Designing a minibinder against a Rheinheimera ketosteroid isomerase homolog

The target is a ketosteroid isomerase homolog from Rheinheimera, possibly one domain of the full protein. Its site spans helices, strands and the loops between them, and the binder is a helical protein of 74 residues.

Target sequence: MTTKQVCQPAESPLWQGEFSEQDKHDIEQLRAGQAAAIVAGDASAYAELCSDDIQLLIPSKELVSGKTAFLQVEQALFRSASFTGFEKQPALVVRSGDLAYEVGVQQVQIKNQADAAGVYAARQKYTHIFRCTRQGWRFAVLMSNPNE

Starting binder: SELKRQFLKAKKLISEDPEEIRAVQEYDGDEQDIAHLFNTGDLAQKLYEASKKNPEVKAILEDLKRKVANAMAH

A model of the two together, with the target as the first chain:
């Protein structure tokens, strides 16, 4: 009799390039920190995960450049929305020098402040770029678009 | 934008005030600004109440919710 162990390990991306185990751990901690900051509505915590030259690219909005502008945009977002979930499924992470890019799919869940409509949800494709800085790995580019 | 078109469509379903409709038509906000208006205003609540008796309104509400979530995800 063959017992199939049904363990659902966290989906791991394909890692390409010179990643140490510490590099992988640090990038995983960035993803976890991003999700935690979004769900807490904590723009300052999110900005701390970003490089000073962070670039935010989202549909139908002008490019947001730099940590000061990023903080202002995220503060306004969190005043207008309560995020109840944020999850990523990275597929591929590729490193070249002090830059790495990640491609994957993410899901977001939002509760309307008036509340009668319940939770909103969306799926997005993303490319996020990391920079290895003197203070460690940081988000350098956040770009996403609707899956639909 | 598609979000703005759907927001206007929904607003017309629950509002009879031409000036209110015109204000939305002339609003010069981007998609995130429209999503903010939807998420912080009373349109979602009014659509929810109307949706209980009208399947077309329910479909529009669900479509708006998805588009708003997309516009606000960073």
């Amino acid at each position: 009799m063959t017992t199939k162990q049904v363990c659902q390990p966290a989906e791991s991306p394909l890692w390409q390039g010179e990643f140490s185990e510490q590099d992988k751990h640090d990038i995983e901690q960035l993803r976890a920190g991003q999700a935690a900051a979004i769900v807490a509505g904590d723009a300052s915590a999110y900005a701390e995960l970003c490089s000073d030259d962070i670039q935010l690219l989202i549909p139908s909005k002008e490019l947001v450049s730099g940590k000061t502008a990023f903080l202002q945009v995220e503060q306004a977002l969190f005043r207008s929305a309560s995020f109840t979930g944020f999850e990523k499924q990275p597929a591929l992470v590729v490193r070249s020098g002090d830059l790495a890019y990640e491609v994957g799919v993410q899901q977001v869940q939002i509760k309307n402040q008036a509340d009668a409509a319940g939770v909103y949800a969306a799926r997005q494709k993303y490319t996020h770029i990391f920079r290895c800085t003197r203070q460690g790995w940081r988000f350098a580019v956040l770009m996403s678009n609707p899956n639909e | 934008s598609e979000l703005k078109r759907q927001f206007l469509k929904a607003k017309k379903l629950i509002s009879e005030d031409p000036e209110e409709i015109r204000a939305v038509q002339e609003y010069d906000g981007d998609e995130q600004d429209i999503a903010h208006l939807f998420n912080t205003g009373d349109l979602a609540q009014k659509l929810y109440e109307a949706s209980k008796k009208n399947p077309e309104v329910k479909a529009i509400l669900e479509d708006l919710k998805r588009k708003v979530a997309n516009a606000m995800a960073h």

All structures and binding outcomes here are computed predictions; none has been measured. Each variant is compared with its parent, the best design up to that point, and every swap is in the binder.

Variant 1. Thr40Tyr changes a third-helix residue that packs on target Gln113, and Leu61Phe a fifth-helix residue with no steady target contact. Predicted binding is greatly improved, and this becomes the parent. Tyr40 touches target Ser80 as well as Gln113, while Phe61 reaches target Ala117. The larger rings probably cover more surface, though their shares cannot be separated here.

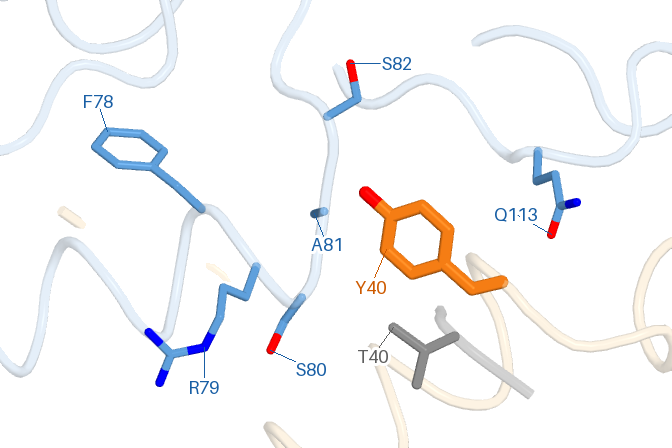
Thr40Tyr near target Ser80 and Gln113, with the old side chain gray, the new one orange and target residues blue. Dashes in these pictures mark polar contacts in a single prediction; the text counts only contacts that most of the models share.

Variant 2. Val68Ile lengthens a fifth-helix side chain resting on target Tyr120. The variant ranks better, and the swap is kept. Ile68 has the same partner, and binder Met72 now also touches target Ala81. The extra methylene plausibly makes a snugger fit against the aromatic ring.

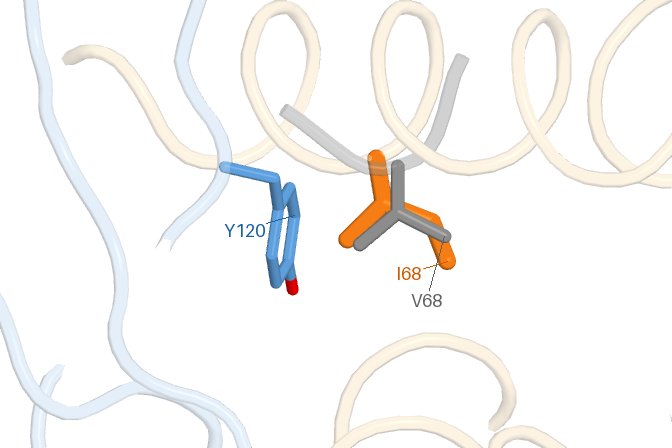
Val68Ile beside target Tyr120.

Variant 3. Ala44Ser alters a fourth-helix residue that grazes target Asn112 and Ala117. Asn70Asp replaces a fifth-helix residue that hydrogen-bonds to target Gln124 and packs on Pro146. The modelled interface deteriorates, so neither is kept. Ser44 gains a hydrogen bond to Asn112, but Asp70 loses the one to Gln124. That loss, or the cost of shielding a new charge from water, may outweigh the gain.

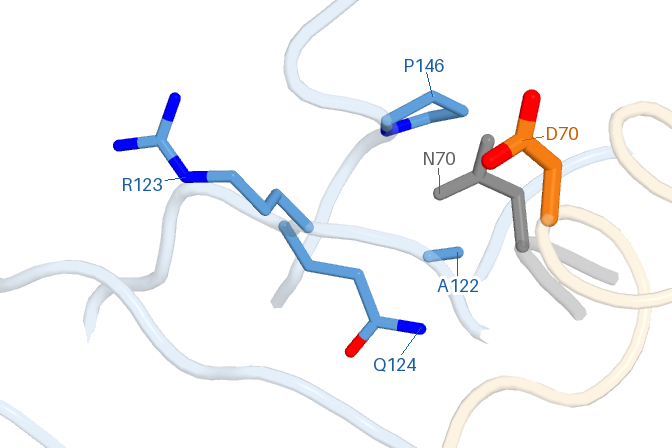
Asn70Asp near target Gln124 and Pro146.

Variant 4. Gln32Tyr, Ala69Tyr, Met72Phe and His74Trp come together. On the target, Gln32 touches Ala76 and Ser80; Ala69 lies along Tyr120 to Ala122; and Met72 packs on Leu77, Ala81, Phe83 and Ile110. The terminal His74 sits among Leu56, Ile58 and Leu77, hydrogen-bonding to Tyr46 and Glu74. The variant ranks far lower and is dropped. The new rings find many contacts, but binder Phe38 loses target Asn112 and Tyr120, and Asn39 loses its backbone bond to target Gln113. The combined bulk may lever the third helix out of place.

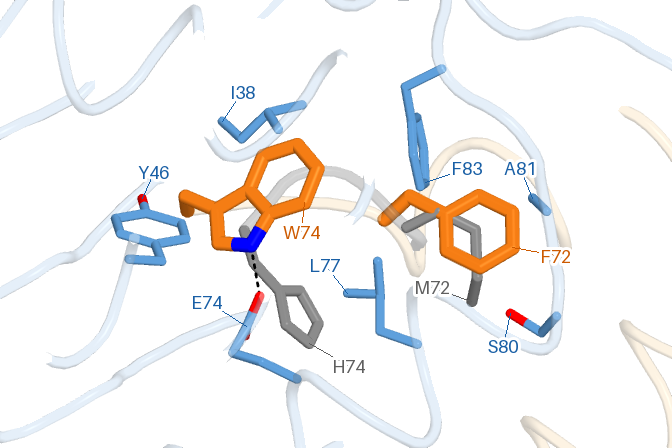
His74Trp and Met72Phe among target Ile38, Tyr46, Glu74, Leu77 and Phe83.

Variant 5. Glu31Met removes a third-helix charge that only brushes target Pro59 and Ser60. This swap is predicted to impair binding severely, and the parent stands. Met31 finds no steady partner, and the small contact changes elsewhere do not explain so large a drop.

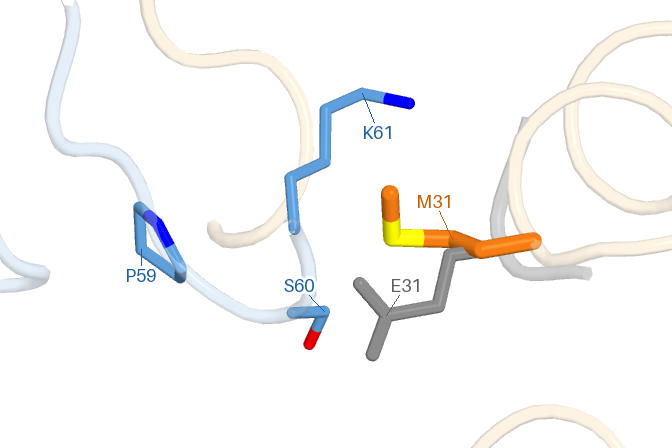
Glu31Met near target Pro59, Ser60 and Lys61.

Variant 6. Tyr40Ser shrinks the residue that packs on target Ser80 and Gln113 and makes a backbone hydrogen bond to the latter. Predicted binding is sharply reduced, so tyrosine stays. Ser40 hardly reaches Gln113. Because this swap is made alone, it suggests that the position needs a side chain large enough to lie across the neighbouring loop.

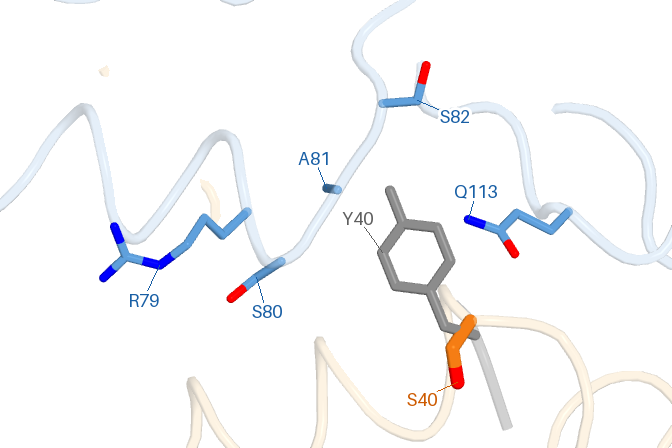
Tyr40Ser near target Ser80 and Gln113.

Variant 7. His36Lys replaces a third-helix ring packed on target Ser80, and Gly41Met a loop residue in marginal contact with target Gln113. The pair ranks much worse and is discarded. No reliable bound arrangement emerges. Losing the ring or the glycine's backbone freedom could be responsible, but there are no trustworthy contacts to decide from.

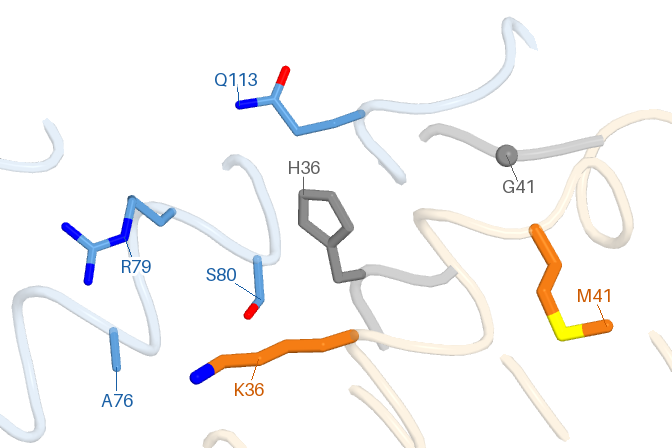
His36Lys and Gly41Met with target Arg79, Ser80 and Gln113.

Variant 8. Glu31Lys reverses the charge at the edge of target Pro59 and Ser60. Phe38Tyr adds a hydroxyl to a third-helix residue that packs on target Tyr120 and bonds through its backbone to Asn112. The variant ranks far lower, leaving the parent in place. Its docking is uncertain. Lys31 might repel nearby target Lys61, or the hydroxyl might lack room.

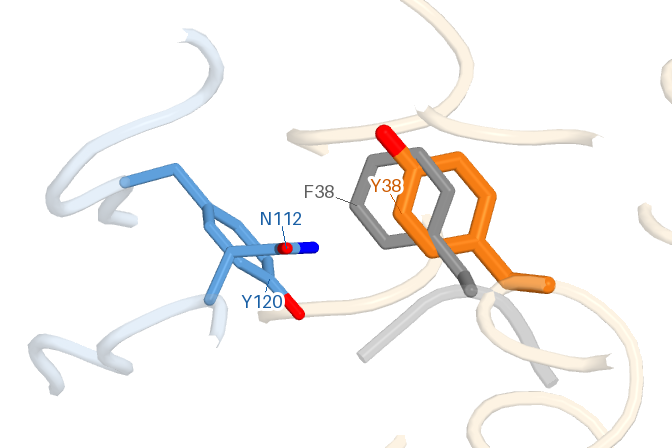
Phe38Tyr, laid onto the parent's pose, beside target Asn112 and Tyr120.

Variant 9. Lys65Arg changes a fifth-helix residue lying on target Tyr120, while Met72Tyr changes the tail residue nestled among target Leu77, Ala81, Phe83 and Ile110. Together they are predicted to impair binding badly, and neither is kept. The model cannot place the binder with confidence. A rigid, polar-tipped ring may suit that greasy patch less than flexible methionine, although Arg65 could also contribute.

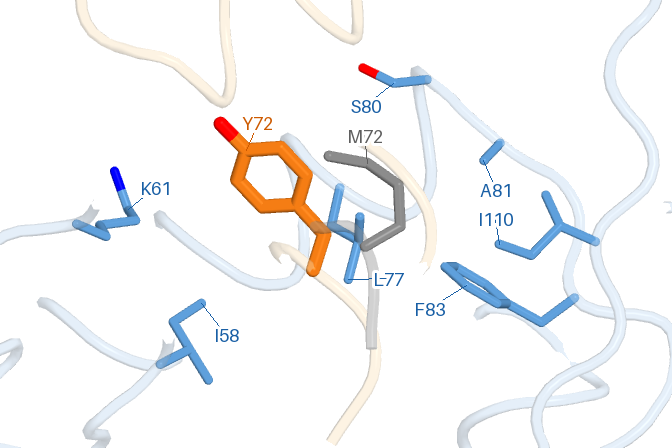
Met72Tyr among target Leu77, Ala81, Phe83 and Ile110.

Variant 10. The swaps are Gly29Leu, His36Tyr, Tyr48Arg and Ala73Leu. Gly29, in a loop, has no steady partner. His36 touches target Ser80, the fourth-helix Tyr48 touches target Ala116, and Ala73 in the tail meets target Val108 and Gln124. The modelled interface improves, and all four pass into the new parent. Arg48 forms a salt bridge with target Asp115 and hydrogen-bonds to the Ala117 backbone. Leu73 spreads across target Ile58, Pro59, Gln124 and Ser144 to Pro146. Tyr36 keeps Ser80, and Leu29 still has no partner. The charge pairing and broader packing are likely contributors, but neither is tested alone.

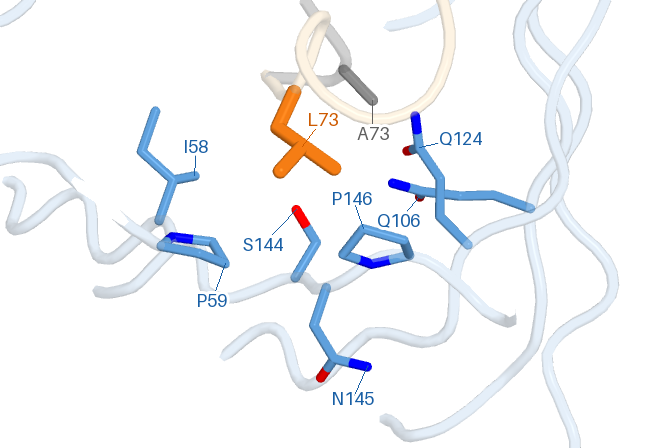
Ala73Leu among target Ile58, Pro59, Gln124, Ser144 and Pro146.

Variant 11. Phe38Met exchanges the ring that rests on target Tyr120, at a position whose backbone bonds to target Asn112. The variant ranks far worse, and phenylalanine is retained. Met38 preserves the backbone bond but no longer packs on Tyr120, and binder Asn39 loses its hydrogen bond to that tyrosine too. The ring appears to brace this part of the interface in a way a flexible chain cannot.

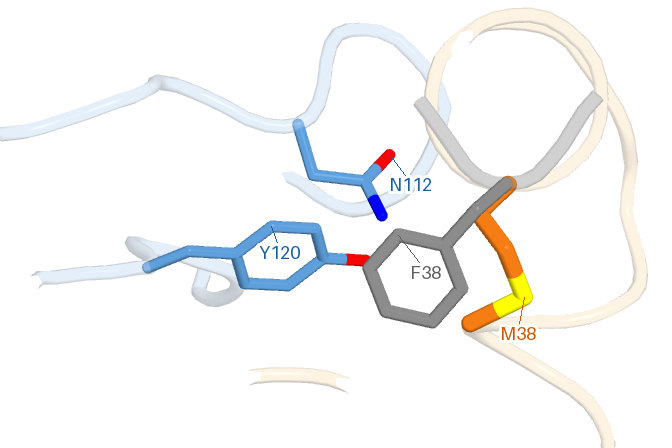
Phe38Met beside target Asn112 and Tyr120.

Variant 12. Gln32Lys and Tyr40Lys put positive charges into the third helix, where the old residues pack on target Leu77 and Gln113 respectively. Predicted binding is reduced, and the parent is unchanged. Lys40 still packs on Gln113 and hydrogen-bonds to it. Lys32 touches target Ala76 and Leu77 but comes close to target Lys61. Repulsion there, loss of the tyrosine ring, or both may account for the decline.

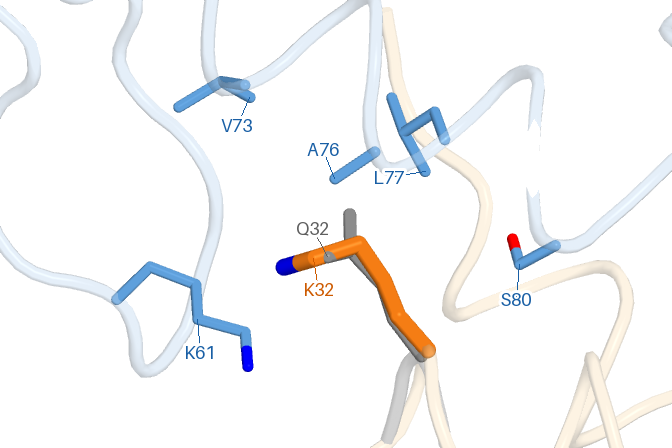
Gln32Lys near target Lys61, Ala76 and Leu77.

Variant 13. Arg66Phe alters a fifth-helix residue that skims target Glu148. His74Asn replaces the terminal residue, now enclosed by target Ile38, Leu77, Phe78 and Phe83 and hydrogen-bonded to Tyr46 and Glu74. The modelled interface deteriorates markedly, and both swaps are dropped. Phe66 remains peripheral, while Asn74 retains only Ile38, and binder Asn39 and Ile68 lose target Tyr120. An underfilled pocket is a plausible cause, though Phe66 may share in it.

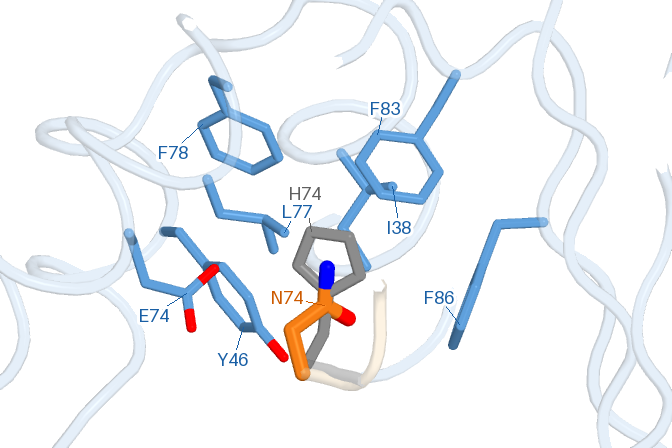
His74Asn among target Ile38, Tyr46, Glu74, Leu77, Phe78 and Phe83.

Variant 14. Ala35Asp adds a charge to the third helix where it grazes target Ser80, and Phe38Ser changes the residue that engages target Asn112 and Tyr120. This variant ranks much lower and is not carried forward. It has no dependable pose. Removing the ring fits the result with Met38, but the aspartate may carry its own cost.

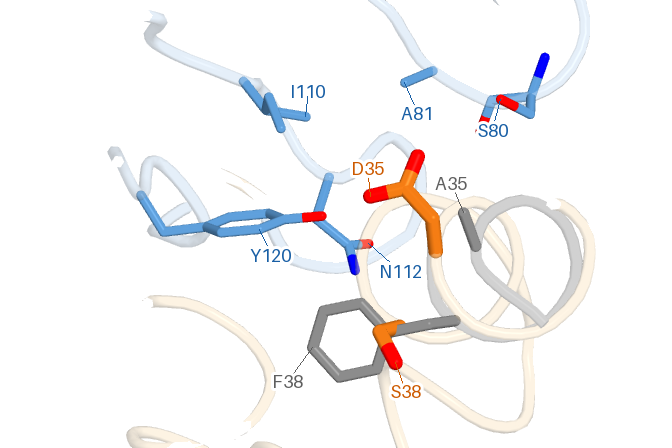
Phe38Ser and Ala35Asp, laid onto the parent's pose, near target Ser80, Asn112 and Tyr120.

Variant 15. Asn39Asp changes a third-helix residue that packs on target Ala81 and hydrogen-bonds to Tyr120 and the backbones of Ser80 and Gln113. Arg66Glu reverses the charge beside target Glu148. Predicted binding is greatly reduced, so the parent holds. The binder's placement becomes unreliable. Aspartate cannot donate a side-chain hydrogen bond as asparagine does, and Glu66 could repel Glu148; either may matter.

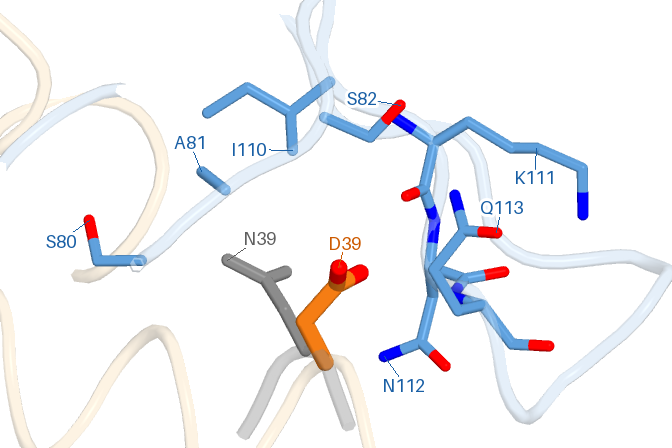
Asn39Asp near target Ser80, Ala81, Asn112 and Gln113.

Variant 16. Lys11Met changes a first-helix residue with no steady target contact, and Lys65Glu reverses the charge of a residue packed on target Tyr120. The pair ranks higher and becomes the parent. Met11 makes no steady contact, and Glu65 stays on Tyr120 despite lying near the like charge of target Asp115. Elsewhere, binder Arg66 forms a salt bridge with target Glu148, and Asn39 gains a backbone bond to target Ala114. These indirect gains may help, but the swapped residues' own contacts do not explain the result.

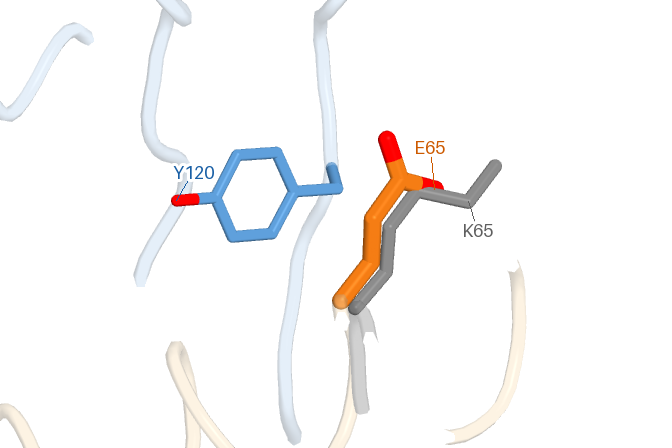
Lys65Glu beside target Tyr120.

Variant 17. Tyr36Gly removes the side chain lying on target Ser80, and His74Tyr changes the pocket residue that hydrogen-bonds to target Tyr46 and Glu74. The combination is predicted to impair binding heavily and is set aside. Gly36 scarcely meets Ser80. Tyr74 packs on target Ile38, Leu77, Phe83, Phe86 and Val108 but makes neither hydrogen bond. Losing those bonds may be costly, and glycine may also loosen the third helix.

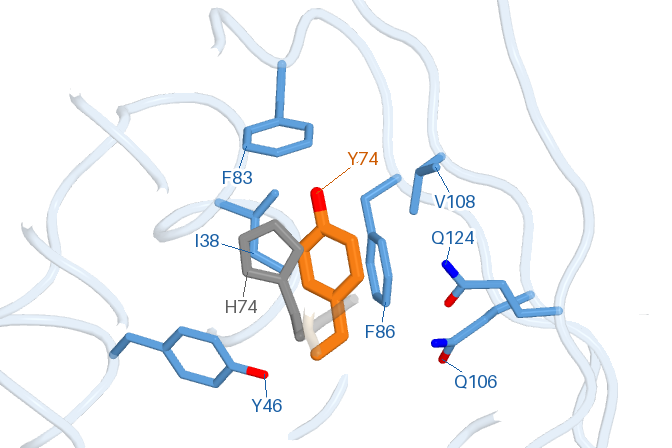
His74Tyr among target Ile38, Tyr46, Phe83, Phe86 and Val108.

The best design overall is variant 16, which ranks far better than the start and has a confidently predicted interface. It carries Lys11Met, Gly29Leu, His36Tyr, Thr40Tyr, Tyr48Arg, Leu61Phe, Lys65Glu, Val68Ile and Ala73Leu.

Final binder: SELKRQFLKAMKLISEDPEEIRAVQEYDLDEQDIAYLFNYGDLAQKLREASKKNPEVKAIFEDLERKIANAMLH

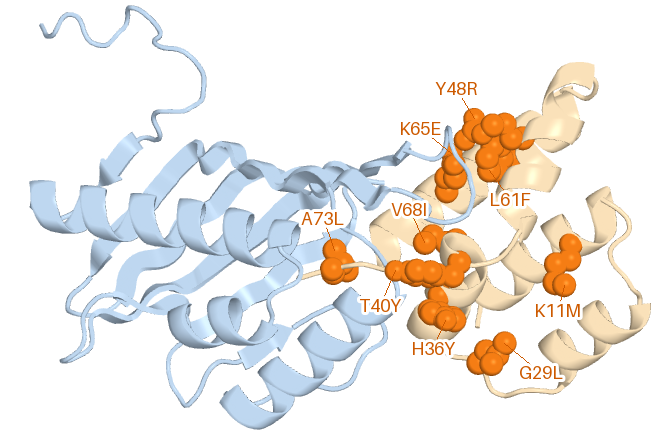
The final complex, with the target pale blue, the binder pale orange and side chains that differ from the start shown as orange spheres.

The predictions favor a binder that packs around target Tyr120 and covers the neighbouring loop. The clearest evidence, from single swaps, is for phenylalanine at binder position 38, isoleucine at 68 and a large ring such as tyrosine at 40. Glu31 is also preferred over methionine, for reasons the contacts leave unclear.

Support for the rest comes from combined swaps and is less certain. In the binder's tail, the models favor flexible Met72 against target Leu77, Phe83 and Ile110, nonpolar Leu73 against target Ile58 and Pro59, and His74 in the pocket, where it combines packing with hydrogen bonds to target Tyr46 and Glu74. They also favor neutral amides at binder positions 39 and 70, a ring at 36, and arginines at 48 and 66 facing target Asp115 and Glu148.

The changes to avoid, on these predictions, are removing the rings at 38 and 40, placing lysine near target Lys61, turning the interface asparagines into aspartates, and crowding the binder's end with several large aromatics at once.